# Learning From Changes to a Nanobody Against a Thioredoxin-like Fold Protein

The target is the thioredoxin-like fold domain-containing protein from Pogseptimavirus VspSw1.

Target sequence: MKIYLFSSNGCYPCEKAQDVVSKILKENPLIDIIKVTRPDPLFASYGVVMVPTLLIDPGDKPGAALVGVSNITKVEVEGLLRDFGFLQ

Starting nanobody, numbered sequentially along the chain: QVQLVESGGGLVQAGGSLRLSCAASRSDVILLKVGWYRQAPGKQRELVADIWLDGSTNYADSVKGRFTIARDNAKNTAYLQMNSLKPEDTAVYYCNALVYTGLMLLLWGQGTQVTVSS

Backbone model:
Amino acid sequence: MKIYLFSSNGCYPCEKAQDVVSKILKENPLIDIIKVTRPDPLFASYGVVMVPTLLIDPGDKPGAALVGVSNITKVEVEGLLRDFGFLQ
Amino acid sequence: QVQLVESGGGLVQAGGSLRLSCAASRSDVILLKVGWYRQAPGKQRELVADIWLDGSTNYADSVKGRFTIARDNAKNTAYLQMNSLKPEDTAVYYCNALVYTGLMLLLWGQGTQVTVSS
């Protein structure tokens, strides 16, 4: 299982998405979210064209991602994590 | 919940054709971009082709002239017509879509095996 925050240097919306991620990590210390910064081959590997993108790769089934800072909210990220069984 | 439903893979002889399909599981969403990536054993996943809502397309150099991507917006479905298939086209093909549902989502299908025998 992998969870990525796709980002870029000098990206203020990405900093806002990181703030959401940080709150979730504080509440859920067993979850690991990996920051991926342009350029990185993982962008092409996952078809990520916009930042910020928060992507869940469960490994054993298709993943999903939230695209754009307006969609990367605590409610939406936690909902997606629950859908994949990483939160109850 | 929206999912991508894939179909159309299989075993085919070199020089043959296959048509892959990828459909959104709900009709009340917008496919902003839909396409296919492929991954052969021991290789990295690569873009094969994609098509945007405005009809613009991109193709990998290795498939230009042989593969054609199209979309049917009324069915929220994309099609990849794969002609003149070669053994090096053997891979798992993954549908990938940028979808608007009220949220902006990036989704993947489970993948479909395409095997081209010599």

Every structure and every effect on binding described here was computed, by having a structure prediction model score the interface, and none was measured.

## 1. K33R, T101A and M104L

The first design changes three binder residues: K33R in CDR1, and T101A and M104L in CDR3. What happens to predicted binding when all three go in together?

Prediction: K33R, T101A and M104L together are predicted to be neutral, so the starting nanobody remains the current lead. The binder's K33 only grazes the target's G47 and V49, whereas R33 packs against V49. Residue 101 has no lasting target contact either way. L104 keeps its backbone pairing and packing with the target's V67 but loses a backbone hydrogen bond to N71, and the binder's L107 no longer packs on A64. Gains and losses may simply offset each other.

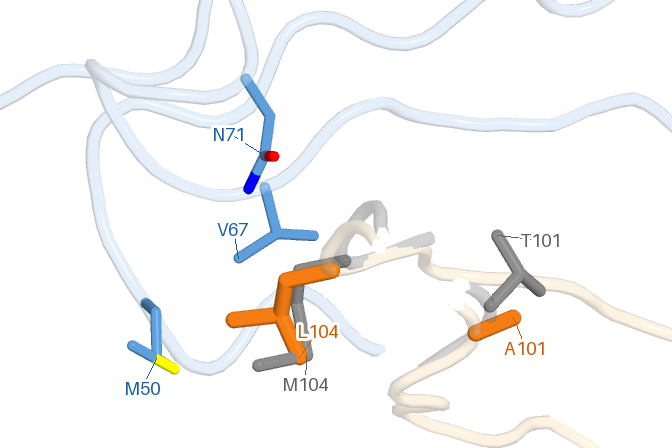
Close-up of M104L and T101A, with the old side chains in gray, the new ones in orange and the target's M50, V67 and N71 in blue. Dashes in these pictures mark polar contacts in a single prediction; the description keeps to bonds found in a majority of the models.

## 2. K33R and L103V

This design again makes K33R in CDR1, now paired with L103V in CDR3, which trades one greasy side chain for a shorter one. Is the pair better or worse than the starting nanobody?

Prediction: K33R with L103V is predicted to strengthen binding, and both changes are carried forward in the new current lead. R33 packs on the target's V49, where K33 made only slight contact. L103 packs on the target's N71 and E76, while the smaller V103 keeps only N71. The contacts do not settle which change matters, since the same arginine brought no gain in the previous design's company.

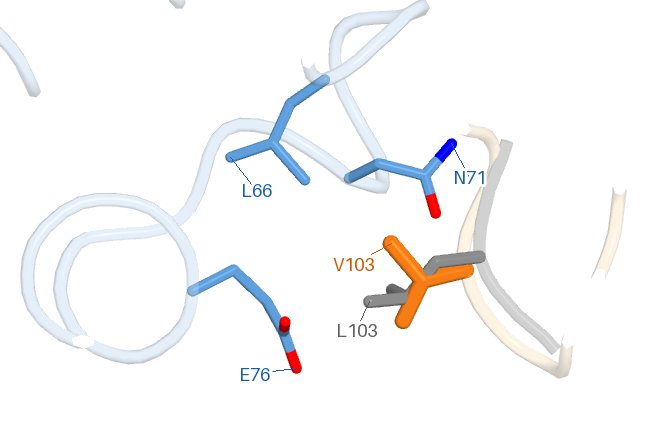
Close-up of L103V, with the target's L66, N71 and E76.

## 3. N96Y and L98I

Two changes fall early in CDR3: N96Y puts a large aromatic ring in place of a small polar side chain, and L98I swaps leucine for its branched isomer. How does the current lead respond?

Prediction: N96Y and L98I together are predicted to weaken binding greatly, and neither is kept. In the current lead, N96 lightly touches the target's Y46 and G47, and L98 packs on V67. With both changes the model cannot place the binder reliably, so no new contacts can be described. The bulk of tyrosine may be hard to fit where asparagine sat, but the pair was not separated.

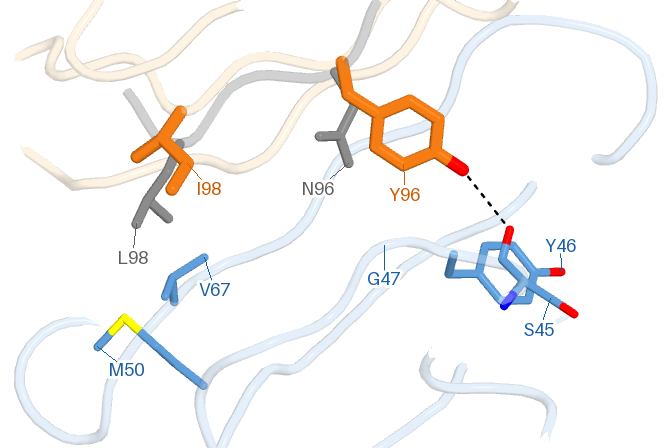
Close-up of N96Y and L98I, with the target's S45, Y46, G47, M50 and V67.

## 4. W52E

A single change in CDR2, W52E, replaces a large aromatic residue with a small, negatively charged one. Does the interface miss the tryptophan?

Prediction: W52E is a better predicted binder, and E52 joins R33 and V103 in the current lead. W52 packs on the target's V49; E52 has no lasting target contact. Elsewhere, the binder's R33 stops packing on V49 and its side chain instead hydrogen-bonds to the backbone of G47, while L106 no longer packs on A65. More contact is lost than gained, so the contacts do not readily explain the improvement.

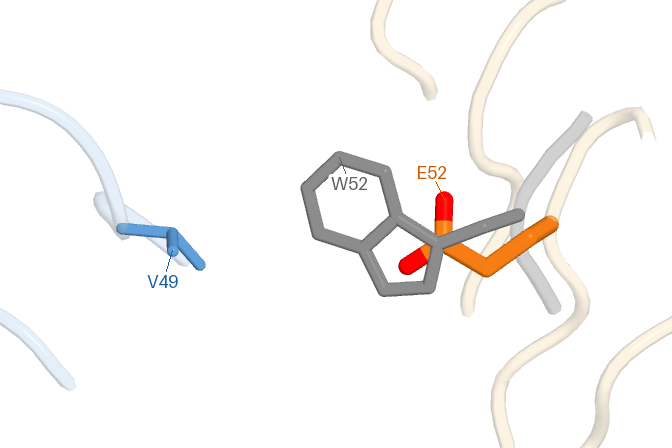
Close-up of W52E, with the target's V49.

## 5. M104F, L105G and L107Y

Three CDR3 residues change at once: M104F and L107Y bring in aromatic rings, and L105G removes a side chain altogether. Can the loop absorb all three?

Prediction: with M104F, L105G and L107Y, the modelled interface deteriorates severely, and the current lead is unchanged. Before the changes, M104 pairs with the target's V67 through the backbone, packs on it, and makes a backbone hydrogen bond to N71. L105 lightly touches A65, L66 and V67, and L107 packs on A64. Afterward there is no dependable placement to compare. Losing leucine's greasy surface at 105 may contribute, but the three effects cannot be told apart.

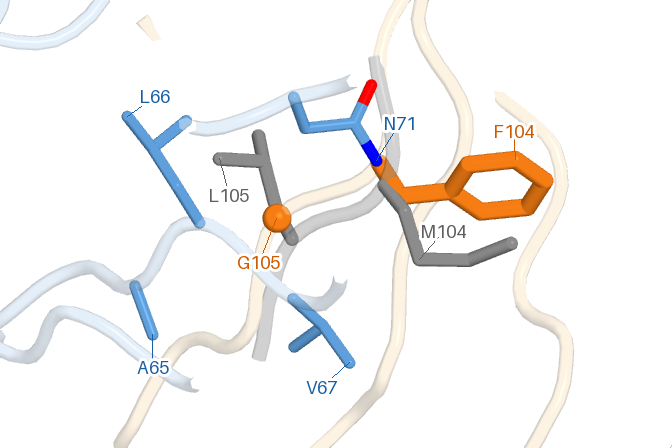
Close-up of M104F and L105G, with the target's A65, L66, V67 and N71.

## 6. M104L

Here M104L is made alone in CDR3, exchanging one greasy side chain for another of similar size. Does it matter which one is there?

Prediction: M104L is predicted to be neutral, and the current lead keeps M104. Like methionine, L104 pairs with the target's V67 through the backbone and packs on it, though the backbone hydrogen bond to N71 disappears. The similar size and greasiness of the two side chains probably explain why so little changes.

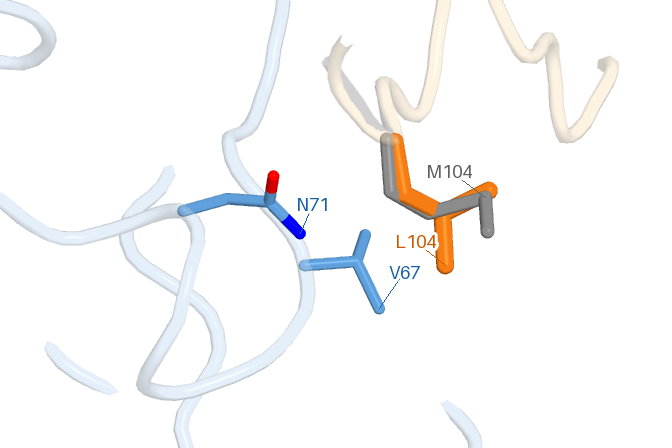
Close-up of M104L, with the target's V67 and N71.

## 7. T101A

T101A, also alone and in CDR3, removes a hydroxyl group and leaves a small side chain. Is threonine doing anything useful?

Prediction: T101A makes no real difference to predicted binding, and T101 stays in the current lead. Neither residue holds a lasting contact with the target, which fits the flat result. The hydrogen bond from the binder's R33 to the backbone of the target's G47 is lost in this model without a visible penalty, so that bond may not count for much.

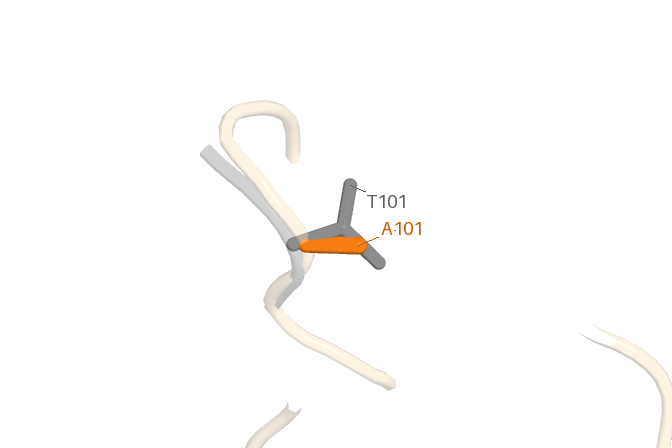
Close-up of T101A, with no target residue near enough to be drawn.

## 8. M104F

M104F returns to position 104 by itself, placing an aromatic ring where a flexible, greasy chain sits. Would the ring serve as well?

Prediction: M104F is expected to hurt binding, and M104 is retained. F104 keeps the backbone pairing with the target's V67 but loses both the packing on V67 and the backbone hydrogen bond to N71. R33 also loses its hydrogen bond to the backbone of G47. Phenylalanine is greasy too, so its bulky, rigid ring is the likelier problem.

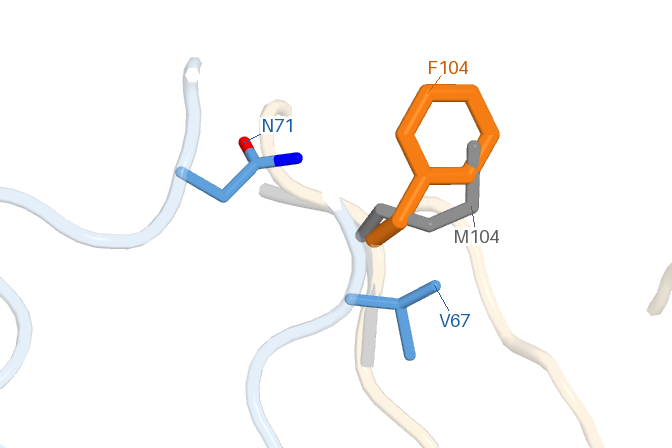
Close-up of M104F, with the target's V67 and N71.

## 9. L98E, M104L and L105I

Three CDR3 changes arrive together: L98E introduces a negative charge, while M104L and L105I exchange greasy residues for other greasy ones. What is the combined effect?

Prediction: L98E, M104L and L105I make a far poorer predicted binder, and none is carried forward. In the current lead, L98 packs on the target's V67, M104 pairs with and packs on that same residue, and L105 brushes A65, L66 and V67. The changed design has no trustworthy placement. M104L was neutral alone, so suspicion falls on the other two, perhaps mainly the charge facing greasy V67.

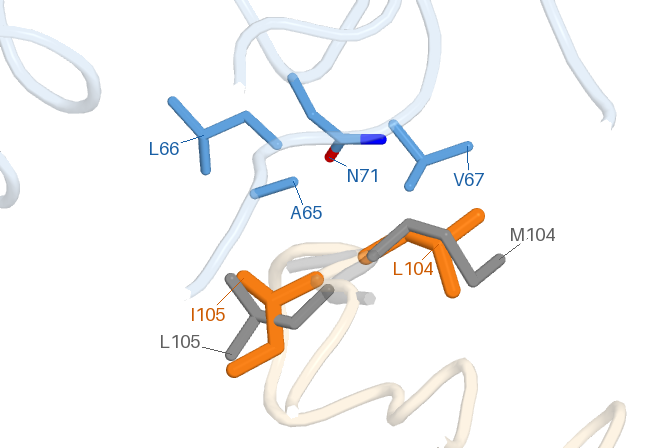
Close-up of M104L and L105I, with the target's A65, L66, V67 and N71.

## 10. L106D and L107V

Near the end of CDR3, L106D brings in a charged side chain and L107V shortens a greasy one. Can this stretch tolerate them?

Prediction: L106D with L107V is predicted to be strongly deleterious, leaving the current lead as it was. L106 packs on the target's V48 and pairs with A65 through the backbone, and L107 packs on A64. No reliable arrangement survives the two changes. Aspartate is a poor match for greasy V48, a plausible reason, though L107V was not tested separately.

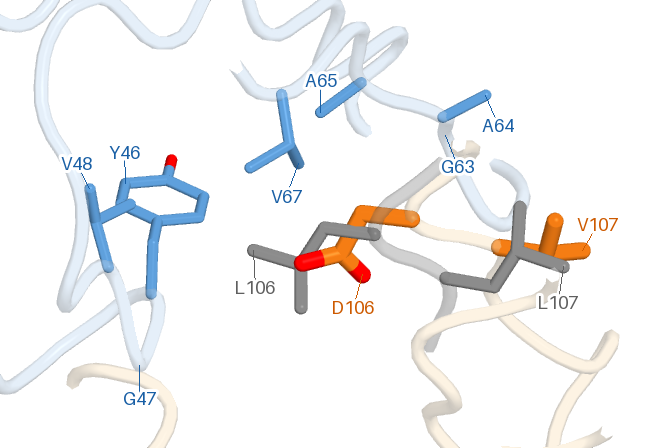
Close-up of L106D and L107V, with the target's Y46, G47, V48, G63, A64, A65 and V67.

## 11. N96L, L98M and L105E

This design makes N96L, L98M and L105E, all in CDR3. Two are greasy replacements and the third is charged. Does the trio help or harm?

Prediction: N96L, L98M and L105E are together predicted to weaken binding by a large margin, and all are dropped. N96 had slight contact with the target's Y46 and G47, L98 packed on V67, and L105 skimmed A65, L66 and V67. The new pose is too uncertain to read. A charge at 105, beside greasy target residues, may be costly, but the trio hides each change's share.

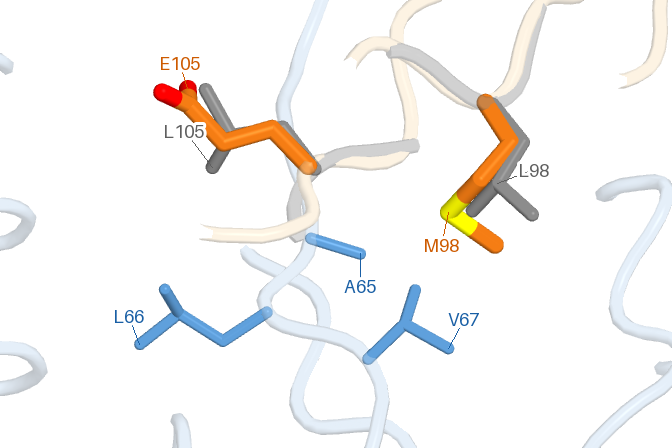
Close-up of L98M and L105E, the variant laid onto the earlier design's pose, with the target's A65, L66 and V67.

## 12. N96A

N96A, made alone, trims a polar CDR3 side chain to a single methyl group. Is asparagine needed?

Prediction: the modelled interface neither improves nor deteriorates with N96A, and N96 stays. Its light touch on the target's Y46 and G47 vanishes, and the binder's L106 stops packing on V48. Since asparagine's contact was so slight, its loss probably costs little.

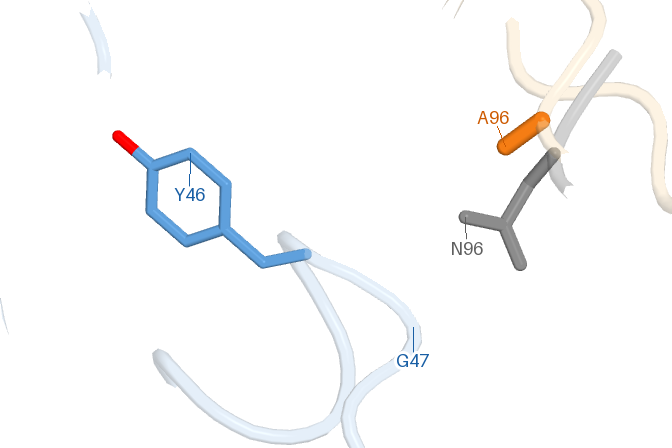
Close-up of N96A, with the target's Y46 and G47.

## 13. N96S, Y100D and M104L

Three CDR3 changes are combined: N96S puts in a smaller polar residue, Y100D replaces an aromatic ring with a negative charge, and M104L swaps similar greasy chains. Where does this leave the lead?

Prediction: N96S, Y100D and M104L are predicted to be beneficial together, and all three enter the current lead. S96 gives up the slight contact with the target's Y46 and G47, and residue 100 has no lasting target contact before or after. L104 keeps its full set: backbone pairing and packing with V67, and the backbone hydrogen bond to N71. R33 loses its bond to the backbone of G47. Nothing in these contacts explains the gain, and M104L alone was neutral.

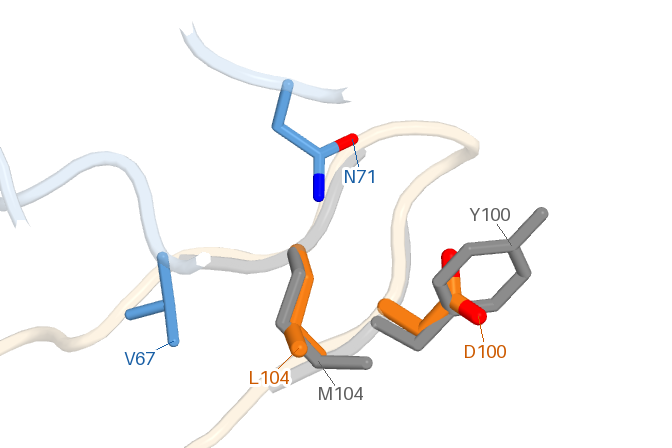
Close-up of M104L and Y100D, with the target's V67 and N71.

## 14. L105I and L106D

Neighboring CDR3 leucines change: L105I alters the shape of a greasy side chain, and L106D introduces a charge. Does the updated lead accept them?

Prediction: L105I and L106D are expected to hurt binding badly, so both leucines stay. In the current lead, L105 packs on the target's L66, and L106 pairs with A65 through the backbone. The model finds no convincing placement for the altered loop. Aspartate's charge is again a reasonable suspect in these greasy surroundings, but L105I came with it.

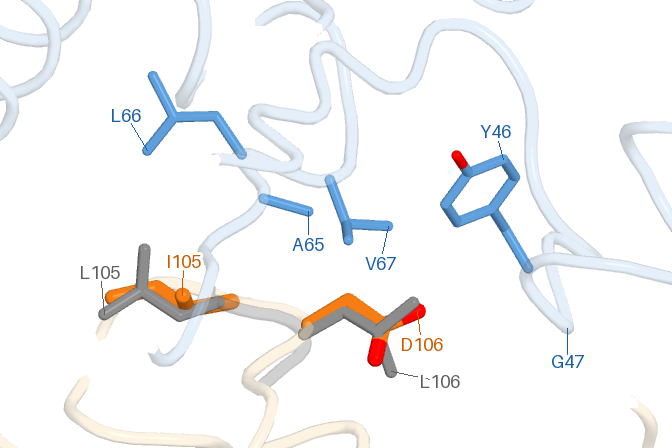
Close-up of L106D and L105I, with the target's Y46, G47, A65, L66 and V67.

## 15. R33Q, G102V and L106V

One CDR1 change, R33Q, removes a positive charge, while G102V and L106V alter CDR3. Valine adds bulk at 102 and takes some away at 106. What follows?

Prediction: R33Q, G102V and L106V give a much poorer predicted binder, and none is adopted. R33 and G102 make only faint contacts, with the target's V49 and N71 respectively, while L106 pairs with A65 through the backbone. With no reliable pose, the cause stays open. Filling the space at glycine 102 is one possibility.

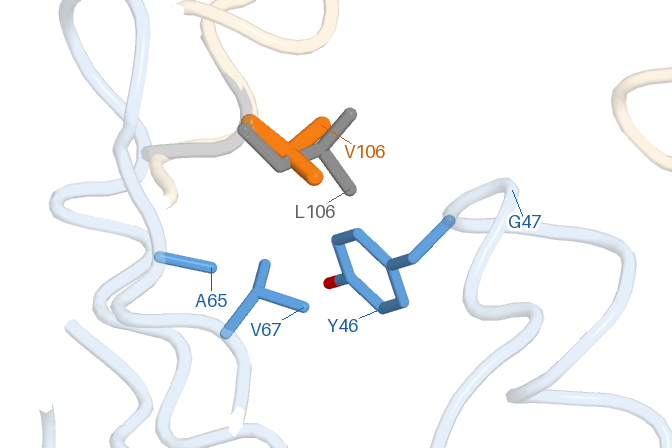
Close-up of L106V, the variant laid onto the earlier design's pose, with the target's Y46, G47, A65 and V67.

## 16. G102Y, L104T and L106F

G102Y and L106F add aromatic rings to CDR3, while L104T substitutes a smaller, more polar side chain. Do the larger residues repay the exchange?

Prediction: binding is predicted to weaken greatly with G102Y, L104T and L106F, and the current lead stands. Y102 gains a hydrogen bond to the target's E76, F106 packs on Y46 and G47 while keeping its backbone pairing with A65, and the binder's W108 packs on D57. Against this, T104 loses the backbone hydrogen bond to N71, and L105 stops packing on L66. New contacts evidently do not guarantee a better prediction; the contacts alone do not explain so large a drop.

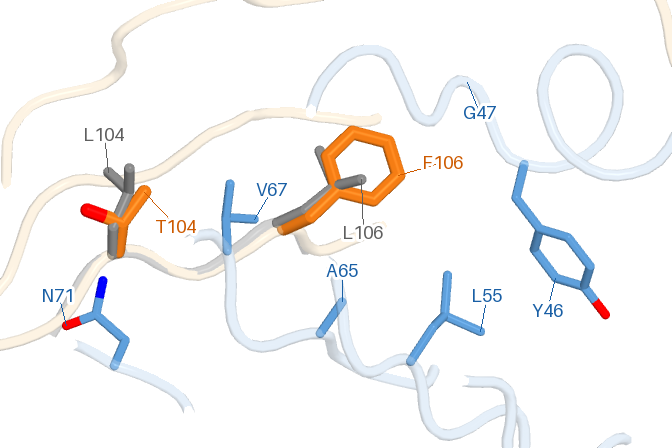
Close-up of L106F and L104T, with the target's Y46, G47, L55, A65, V67 and N71.

## 17. L104Q and L105F

L104Q puts a polar side chain in CDR3, and L105F places an aromatic ring beside it. Can the pair replace two leucines?

Prediction: L104Q plus L105F is predicted to be highly deleterious, and neither is kept. Q104 still pairs with the target's V67 through the backbone, but loses its packing there and the backbone hydrogen bond to N71. F105 goes on packing against L66. Polar glutamine's poor match to V67 is the likelier cause, although F105 cannot be cleared.

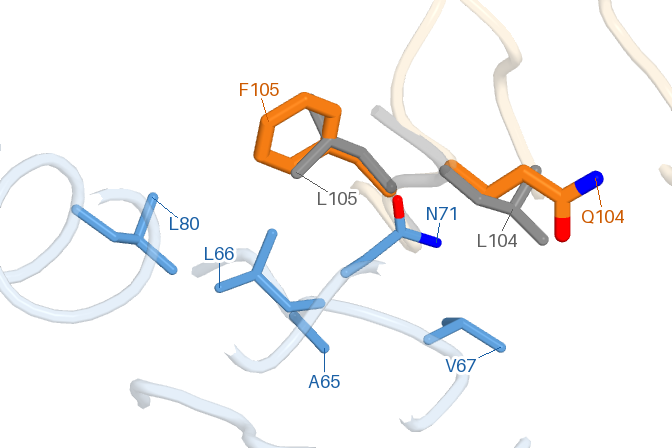
Close-up of L104Q and L105F, with the target's A65, L66, V67, N71 and L80.

## 18. L104F and L105N

The same two positions now receive L104F, an aromatic ring, and L105N, a polar side chain. How does this combination compare?

Prediction: the modelled interface collapses with L104F and L105N, and both leucines remain. L104's pairing and packing with the target's V67, its backbone hydrogen bond to N71, and L105's packing on L66 can no longer be traced in a dependable pose. Phenylalanine at 104 already hurt by itself in an earlier lead; polar asparagine facing greasy L66 may add to the damage.

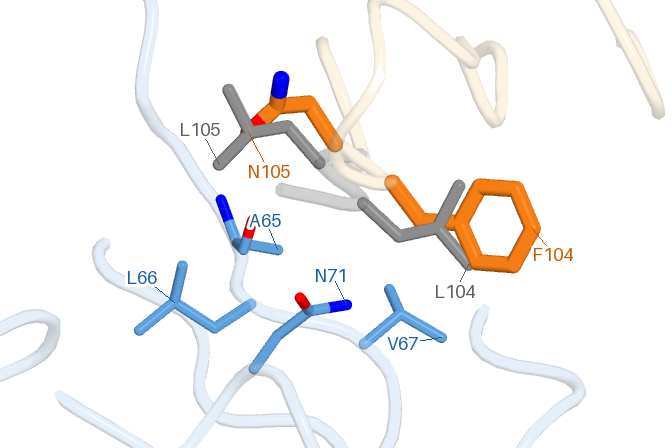
Close-up of L104F and L105N, with the target's A65, L66, V67 and N71.

## 19. L98F, L104M and L107I

All three CDR3 changes here keep the side chains greasy: L98F, L104M and L107I. Is greasiness enough?

Prediction: L98F, L104M and L107I are together predicted to weaken binding, so the current lead holds. F98 still packs on the target's V67, and M104 retains every contact L104 had. I107, however, only skims G63 and A64, where L107 packed on A64. That looser fit may be part of the reason, but L98F is not ruled out.

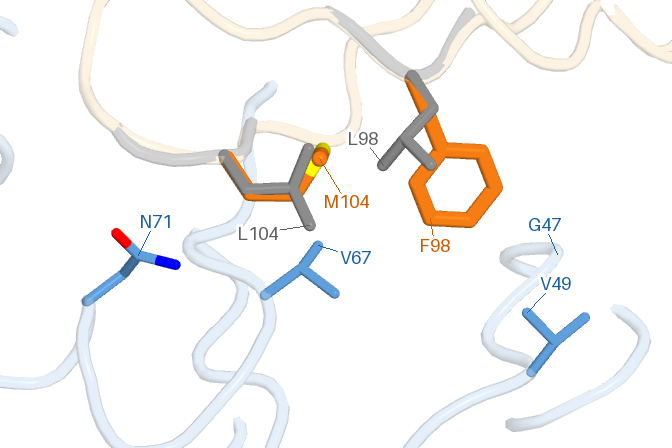
Close-up of L104M and L98F, with the target's G47, V49, V67 and N71.

## The best design and what this target wants

The best design is the lead from the thirteenth trial, carrying K33R, W52E, N96S, Y100D, L103V and M104L. It is predicted to bind far better than the starting nanobody, with moderate confidence in its interface.

Final sequence: QVQLVESGGGLVQAGGSLRLSCAASRSDVILLRVGWYRQAPGKQRELVADIELDGSTNYADSVKGRFTIARDNAKNTAYLQMNSLKPEDTAVYYCSALVDTGVLLLLWGQGTQVTVSS

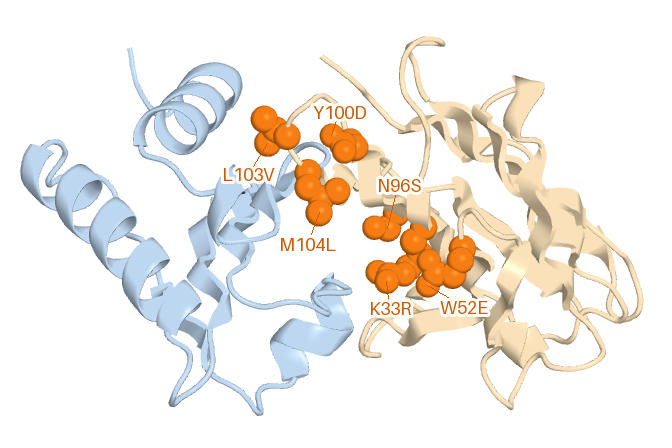
The whole final complex, with the target in pale blue, the binder in pale orange and the side chains that differ from the start as orange spheres.

The predictions favor a greasy CDR3 lying along the target's strand from A64 to V67. Binder position 104 is the best tested: leucine and methionine serve equally well, phenylalanine hurts on its own, and threonine and glutamine appear only in poor combinations. Leucine is the safest choice at 98, 105, 106 and 107, because every design that replaced one fared worse, even with other greasy residues. Those changes always came in groups, so no single one is proven harmful. Charges at 98, 105 and 106 are best avoided, with the same doubt.

Glycine at 102 also looks worth keeping, as valine and tyrosine there appeared only in losing groups. At 96, alanine is tolerated and serine belongs to a winning group, while tyrosine and leucine occur only in losing ones. Position 101 accepts alanine. Glutamate at 52 is favored over tryptophan, the one gain traced to a single change. R33 with V103, and D100 with S96 and L104, are favored as sets, not as separate lessons.

The framework residues Y37, W108 and Q110 also touch the target, at G47, Y46 and P62, but were never varied, so their importance remains untested.